The binder covers a surface of 4-oxalocrotonate tautomerase made mostly of loops, bordered by stretches of helix and a little strand. It is a nanobody, and both chains are numbered sequentially, without an antibody numbering scheme. All structures here are models, and the binding effects estimated from them have not been tested in an experiment.

Target sequence: MPIMNIHLIAGAYPDAQIKELLHRCATHYGKVLNSPMERIRVFVDEYRPAMVFVDGKTGAEGAAAAPFFEYIVLEGRPRQEKDDLMTGFTDILEDVLKVTRARIRGACWTVPPEHWGIGGVMASVKRAKEVAARRKAAEQQE

Starting nanobody: QVQLVESGGGLVQVGGSLRLSCVVSGSIFSLGLMGWYRQAPGKRREMVADISYDGRTWYAGSVKGRFTISRDNAKKTSYLQMNNVKPEDTGVYYCRLFQGNSYWGQGTQVTVSS

Here is the predicted structure of the unmutated complex.
């Protein structure tokens, strides 16, 4: 269920750099969410420079890099966990890719357990105890 | 400090050939995407060709089949072989190194004359 997508310019980063990026993002995700590594998926989507628009022009027109990432958490996670993921993923991209921090963007998407499928079964059913425990914790914060 | 230095520009007749070189010097974490861009008078800078670290290439439609980008990672150099040049190819040619951020050369003038 922790799924992350990282959108990068194709061919800008050697395989070793991408491998480091994937491992560090997956480790950070698992640590913050206290999630088993087996649940974590991290993807890199590559785009030709001509397929990217940044800062008023395409990459084929000389646009600079501006990495973008998206990550999913189930609804009910504490605000602090979502914030820690955002900060840590941004730190990792900055450190691994050597990109100016101000040019990095990320988005956190929350998904209700009723809308998250695991082998064709919704998380609200398959992981009912885990979901109920998170909802109880969230209600106590109010 | 990273510097990119272009060479090989100049005057070339229509239908002729020219080879541009770009050498990367200074301390850099890793070589990444290398490319050639051009700017004609009164126009925006545009991509001519890109080459990835592992040798994948992309070309602007206007130069495809006429220009070839290559690289030599040991020499930290990229090359643009310009064949069958046209008047539209006139402009300042810039090399680019893209590795998280962009680094640009100073530019080298290419002028196609009839």
């Amino acid at each position: 269920m922790p799924i992350m997508n990282i959108h990068l310019i194709a061919g800008a980063y050697p395989d070793a750099q991408i491998k480091e990026l994937l491992h560090r993002c997956a480790t950070h995700y698992g640590k913050v969410l206290n999630s088993p590594m087996e649940r974590i998926r991290v993807f890199v989507d590559e785009y030709r420079p001509a397929m990217v628009f940044v800062d008023g022009k395409t990459g084929a027109e000389g646009a600079a890099a501006a990495p973008f990432f998206e990550y999913i958490v189930l609804e009910g996670r504490p605000r602090q966990e979502k914030d820690d993921l955002m900060t840590g993923f941004t730190d990792i991209l900055e450190d691994v890719l050597k990109v100016t921090r101000a040019r990095i963007r990320g988005a956190c998407w929350t998904v209700p357990p009723e809308h998250w499928g695991i082998g064709g079964v919704m998380a609200s059913v398959k992981r009912a105890k885990e979901v109920a425990a998170r909802r109880k914790a969230a209600e106590q914060q109010e | 400090q990273v510097q990119l230095v272009e060479s090989g520009g100049g005057l070339v007749q229509v239908g002729g050939s020219l080879r541009l070189s770009c050498v990367v010097s200074g301390s850099i974490f890793s070589l990444g995407l290398m490319g050639w861009y051009r700017q004609a008078p009164g126009k925006r800078r545009e991509m001519v060709a890109d080459i990835s670290y592992d040798g994948r290439t992309w070309y602007a439609g206007s130069v495809k089949g006429r220009f070839t980008i290559s690289r030599d990672n040991a020499k930290k150099t990229s090359y643009l072989q310009m064949n069958n040049v046209k008047p539209e190819d006139t402009g300042v040619y810039y090399c680019r190194l893209f590795q998280g951020n962009s680094y640009w050369g100073q530019g080298t003038q290419v002028t196609v004359s009839s």

In round 1, Y53S/Q99E is predicted to be neutral. It removes an aromatic ring from CDR2 and adds a negative charge to CDR3. Neither this variant nor the starting nanobody can be placed reliably on the target, so there are no contacts to compare. The starting sequence remains the working design, on which the next mutation is made.

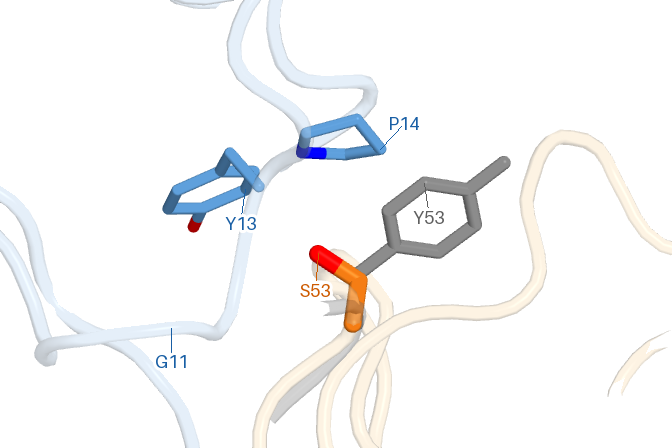
Y53S near target Gly11, Tyr13 and Pro14, with the old side chain gray, the new one orange and target residues blue. Dashes in these pictures mark polar contacts in a single prediction; the text goes by what most predictions agree on, which may be fewer bonds.

Round 2 tries D50M in CDR2, which is predicted to be beneficial. The nanobody now takes a defined position, with its Met50 against target Pro49 and Ala60. These nonpolar residues probably suit a flexible hydrophobic side chain better than a carboxylate, which is costly to remove from water. D50M is kept.

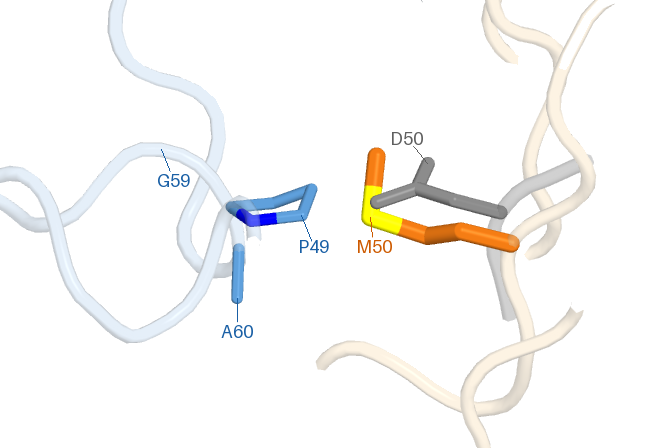
D50M beside target Pro49, Gly59 and Ala60.

Y53S alone, in round 3, is predicted to make little difference. Binder Tyr53 lies against target Gly11, Tyr13 and Pro14 and hydrogen-bonds to the side chain and backbone of Asp15. Serine retains the Pro14 contact and hydrogen-bonds to the Gly11 backbone instead, which may offset the loss of the ring. Tyr53 stays.

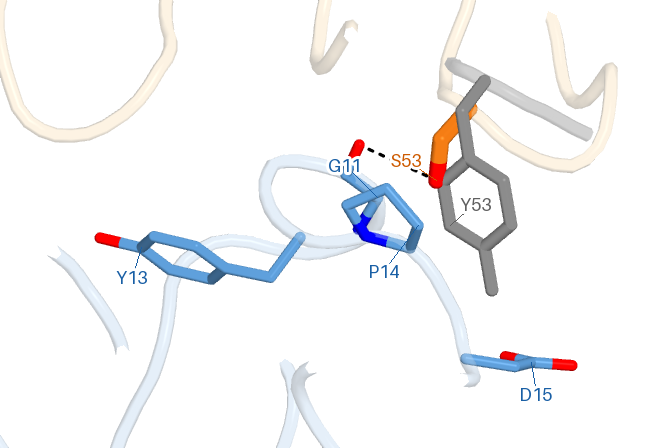
Y53S with target Gly11, Tyr13, Pro14 and Asp15.

For L31M/Y53W in round 4, the prediction is neutral. Binder Trp53 spreads over target Gly11, Tyr13, Pro14 and Asp15, exchanging the hydrogen bonds to Asp15 for ones to the Gly11 and Tyr13 backbones. In CDR1, Met31 only grazes target Pro14, where Leu31 has no lasting contact, and Phe29 leaves target Lys98. Gains and losses may cancel, and the pair is not adopted.

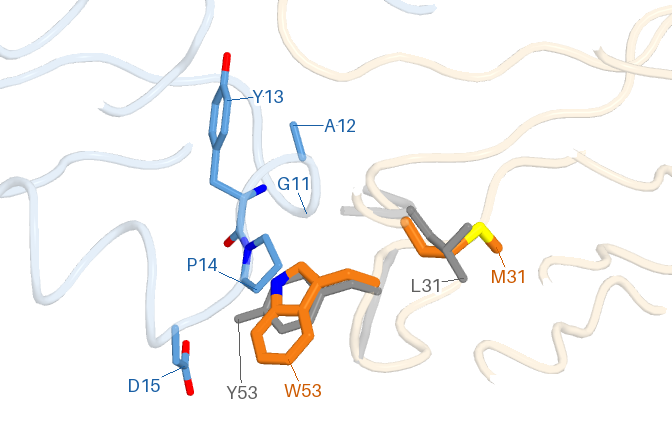
L31M/Y53W along target Gly11 to Asp15.

Round 5 combines G32Q/Y53L and is predicted to be strongly deleterious. The light contact of binder Gly32 with target Gly11 and Ala12, and the broader contacts of Tyr53, give way to a complex that cannot be modeled with confidence. Glutamine may crowd the target loop, but its effect cannot be separated from that of leucine.

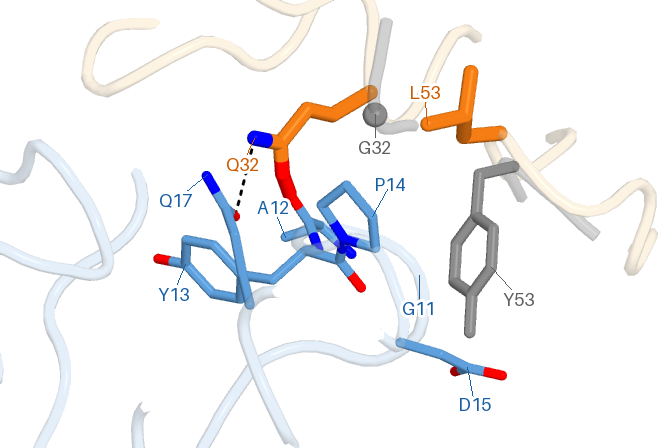
G32Q/Y53L with target Gly11 to Asp15 and Gln17.

Round 6 combines F29Y/L31M/Y53W and is predicted to be strongly beneficial. Binder Phe29 rests on target Gln17 and Lys98, whereas Tyr29 settles on Gln17 and hydrogen-bonds to its backbone. Trp53 covers the same target residues as in round 4, and Met31 has no steady partner. Elsewhere, binder Gln99 gains contact with target Tyr13 and hydrogen bonds to Gln17 and the Ala12 backbone, while binder Arg56 loses a salt bridge to target Glu46.

Only F29Y distinguishes this variant from round 4, so it accounts for the gain in this background. The added hydroxyl plausibly fixes CDR1 in a way that also lets CDR3 engage. All three mutations enter the working design.

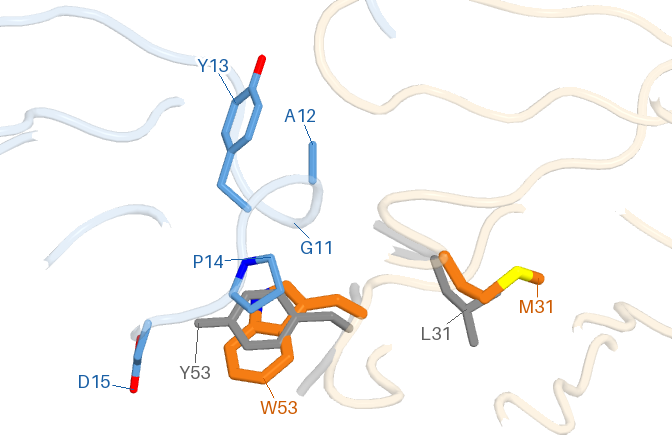
The L31M/Y53W part of the variant, with target Gly11 to Asp15.

With Y29H in round 7, a large deleterious effect is predicted. Binder His29 lies against target Lys98 instead of bonding to Gln17, and binder Gln99 loses its hold on target Ala12, Tyr13 and Gln17. The Arg56 salt bridge returns. Histidine can hydrogen-bond, but it probably lacks the reach of tyrosine.

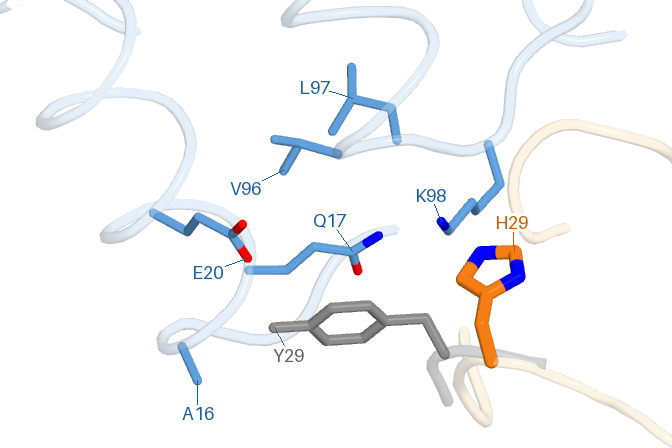
Y29H among target Ala16, Gln17, Glu20 and Val96 to Lys98.

Round 8 brings W53V/Q99S, predicted to be strongly deleterious. Binder Val53 keeps the backbone hydrogen bond with target Gly11 but no longer covers Tyr13 or Asp15. Binder Ser99 merely brushes target Lys98 in place of the glutamine's contacts, and binder Tyr29 shifts its hydrogen bond from target Gln17 to Glu20. Both new side chains are shorter, and either could contribute to the loss.

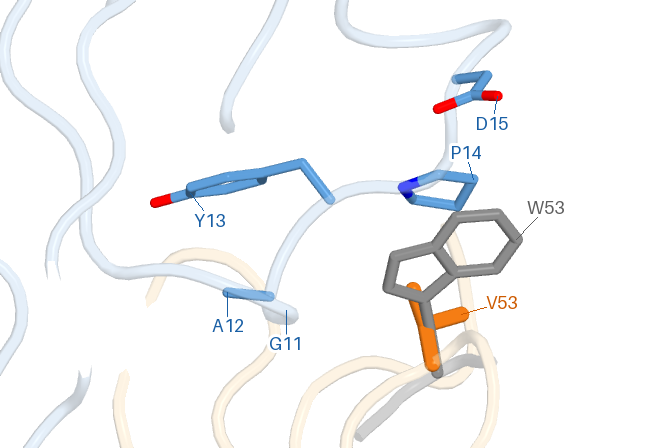
W53V against target Gly11 to Asp15.

Q99M, tested alone in round 9, is predicted to be highly deleterious. Binder Met99 gives up target Ala12, Tyr13 and Gln17 for faint contact with Leu97 and Lys98. Binder Tyr29 and Asn101 also lose their hydrogen bonds to the backbones of target Gln17 and Thr100, respectively. Methionine is close to glutamine in length, which suggests that the amide is what matters here.

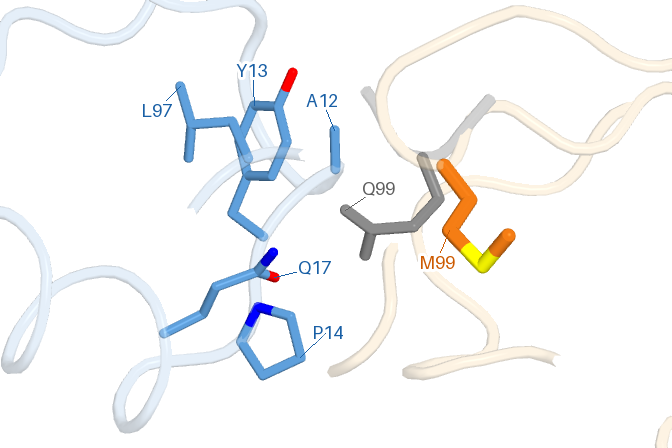
Q99M with target Ala12, Tyr13, Pro14, Gln17 and Leu97.

In round 10, the predicted effect of Y29L/F98M/G100E is strongly deleterious. Binder Leu29, with no hydroxyl, moves from target Gln17 to Lys98. In CDR3, Phe98 covers target Ile9, Ala12 and Ala65, while Met98 meets Ile9 and Gly59, and Glu100 presses on target Val99, which glycine only skims. Binder Tyr37 also loses target Glu61 and Gly62. New contacts elsewhere, such as binder Leu33 on target Pro49, do not compensate, and no single mutation can be blamed.

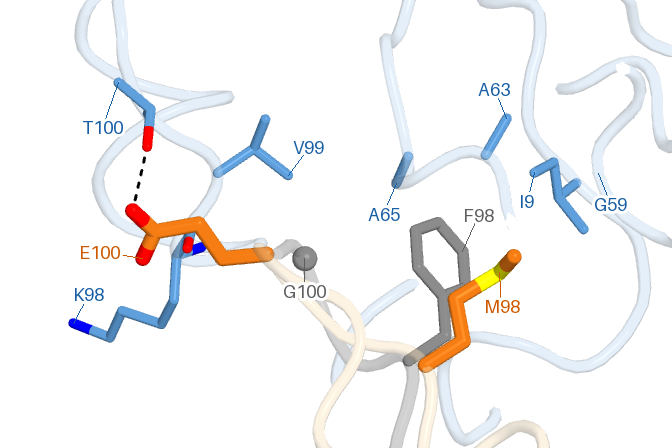
F98M/G100E near target Ile9, Gly59, Ala65 and Val99.

Round 11 pairs W53Q/Q99M and is predicted to be strongly deleterious. Without the indole over the target loop at Gly11 to Asp15 and the amide linking target Ala12 and Gln17, the nanobody has no dependable placement. Q99M is already damaging alone, so this says little about Gln53.

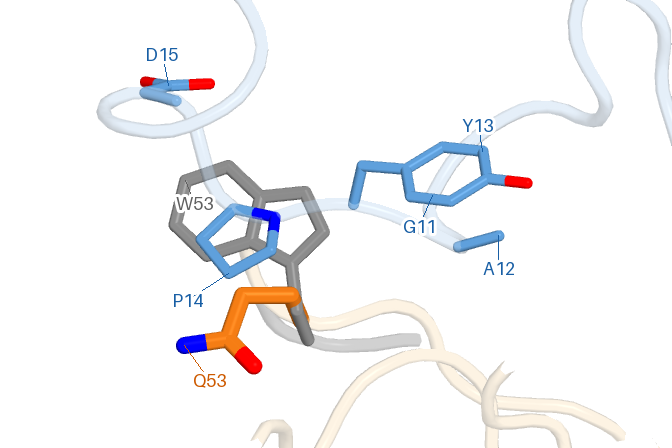
W53Q beside target Gly11 to Asp15.

W53Y in round 12 restores the original residue and is predicted to be deleterious, though less severely. Binder Tyr53 keeps the backbone hydrogen bond with target Gly11 and still lies on Gly11, Tyr13 and Pro14, but it misses Asp15. The wider indole seems to help in this background, although round 4 shows no advantage for it alongside L31M while Phe29 is present.

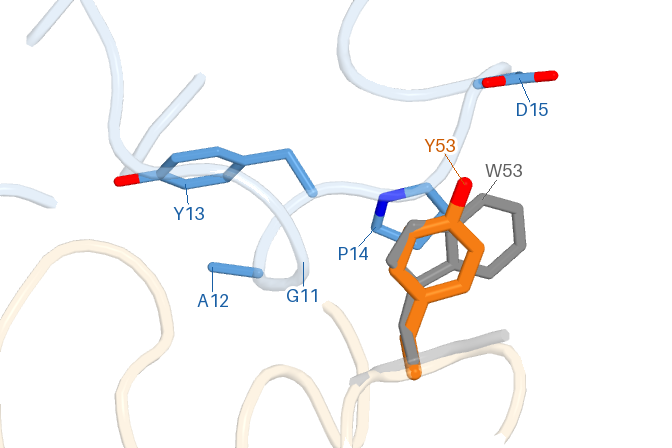
W53Y over target Gly11 to Asp15.

Round 13 makes S52I in CDR2, with a strongly deleterious predicted effect. Binder Ser52 sits against target Gly11, and with isoleucine no reliable arrangement emerges. Glycine lets a partner approach the backbone closely, so there is probably no room for a larger, branched side chain.

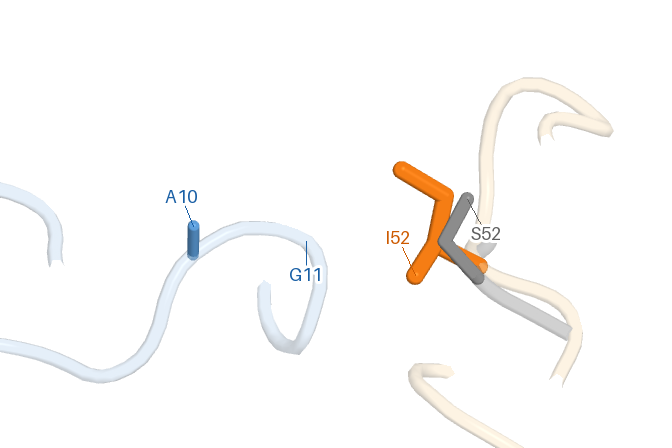
S52I next to target Ala10 and Gly11.

G100L, in round 14, is predicted to be highly deleterious. Binder Gly100 lightly touches target Tyr13, Ala65 and Leu97 to Val99, whereas leucine rests on Lys98 alone. Binder Tyr29 and Gln99 lose their hydrogen bonds to the target backbone, and binder Trp53 leaves target Tyr13. The extra bulk appears to push the nanobody out of register.

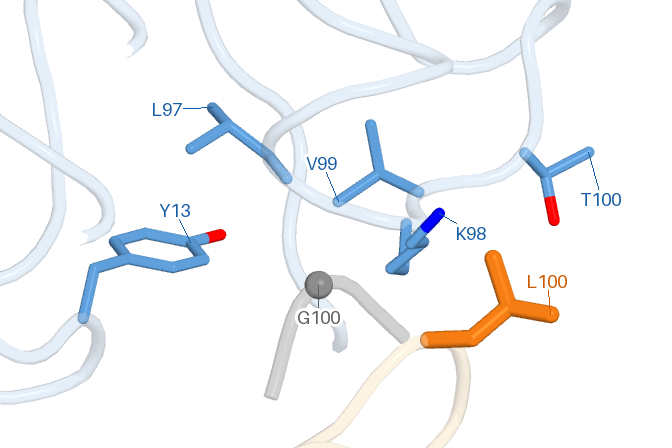
G100L with target Tyr13 and Leu97 to Thr100.

For Y29N/L33Y/R96V in round 15, the prediction is strongly deleterious. The mutations remove the tyrosine bonded to target Gln17, enlarge the leucine lying on target Ala12, and replace a CDR3 arginine that rests on target Gly62 and hydrogen-bonds to the Gly59 and Ala63 backbones. The variant's position is uncertain, and any of the three could be responsible. The working design is still that of round 6.

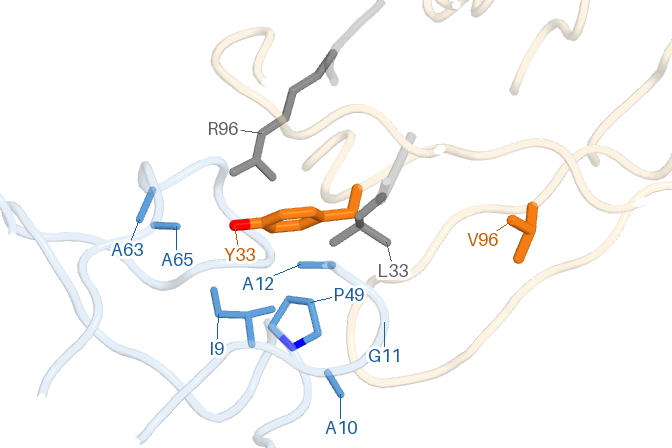
L33Y/R96V near target Ile9 to Ala12, Pro49, Ala63 and Ala65.

Round 16 tries R56K/T57I in CDR2, which is predicted to be beneficial. The first mutation preserves a positive charge, and the second replaces a small polar side chain with a hydrophobic one. Neither position holds a steady contact with the target before or after, so the contacts do not explain the gain. Both are kept, with their separate effects unknown.

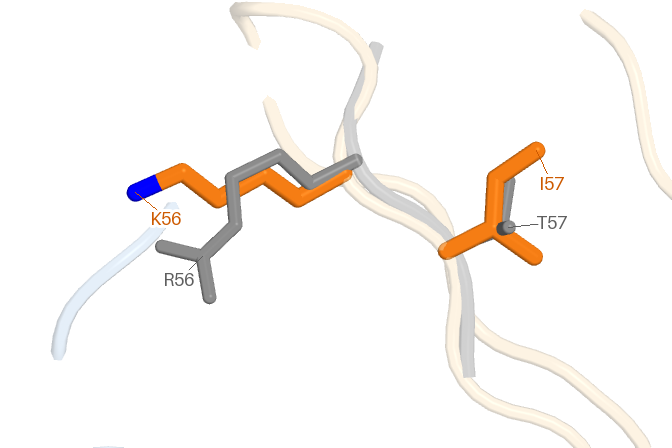
R56K/T57I, with no target residue near enough to be drawn.

The best design overall carries F29Y/L31M/D50M/Y53W/R56K/T57I. Its interface is modeled with confidence, and it is predicted to bind far better than the starting nanobody.

Final sequence: QVQLVESGGGLVQVGGSLRLSCVVSGSIYSMGLMGWYRQAPGKRREMVAMISWDGKIWYAGSVKGRFTISRDNAKKTSYLQMNNVKPEDTGVYYCRLFQGNSYWGQGTQVTVSS

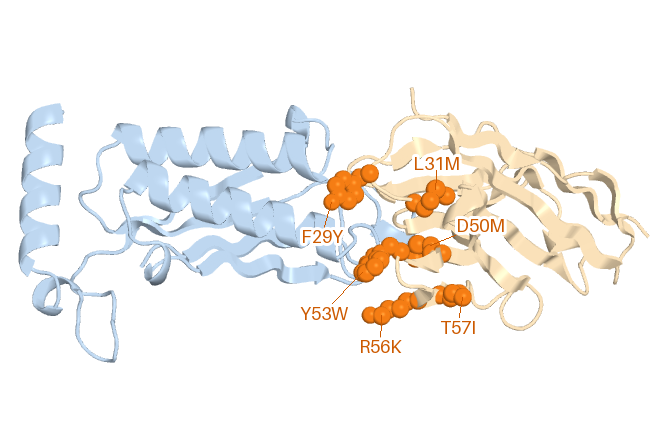
The final complex, with the target pale blue, the binder pale orange and side chains that differ from the start as orange spheres.

On this target, the predictions favor a binder that hydrogen-bonds to exposed backbone and lays nonpolar side chains alongside it. The clearest preferences are binder Tyr29, for the backbone of target Gln17, and binder Gln99, whose amide links target Ala12 and Gln17. These two appear to support each other. Hydrophobic Met50 is preferred to aspartate against target Pro49 and Ala60, and with Tyr29 in place, the broad ring of Trp53 is favored over the target loop at Gly11 to Asp15.

Binder Tyr37, Arg96 and Asn101 add hydrogen bonds to the target backbone, and binder Leu33, Phe98 and Trp104 add nonpolar contact, although none is tested alone. Lys56 and Ile57 are favored as a pair, while Met31 has no demonstrated benefit of its own.

The predictions argue against bulk at binder Ser52 and Gly100, and possibly Gly32, and against removing the hydroxyl of Tyr29 or the amide of Gln99. They also give no reason to pursue the salt bridge from binder Arg56 to target Glu46, which recurs in variants predicted to bind less well.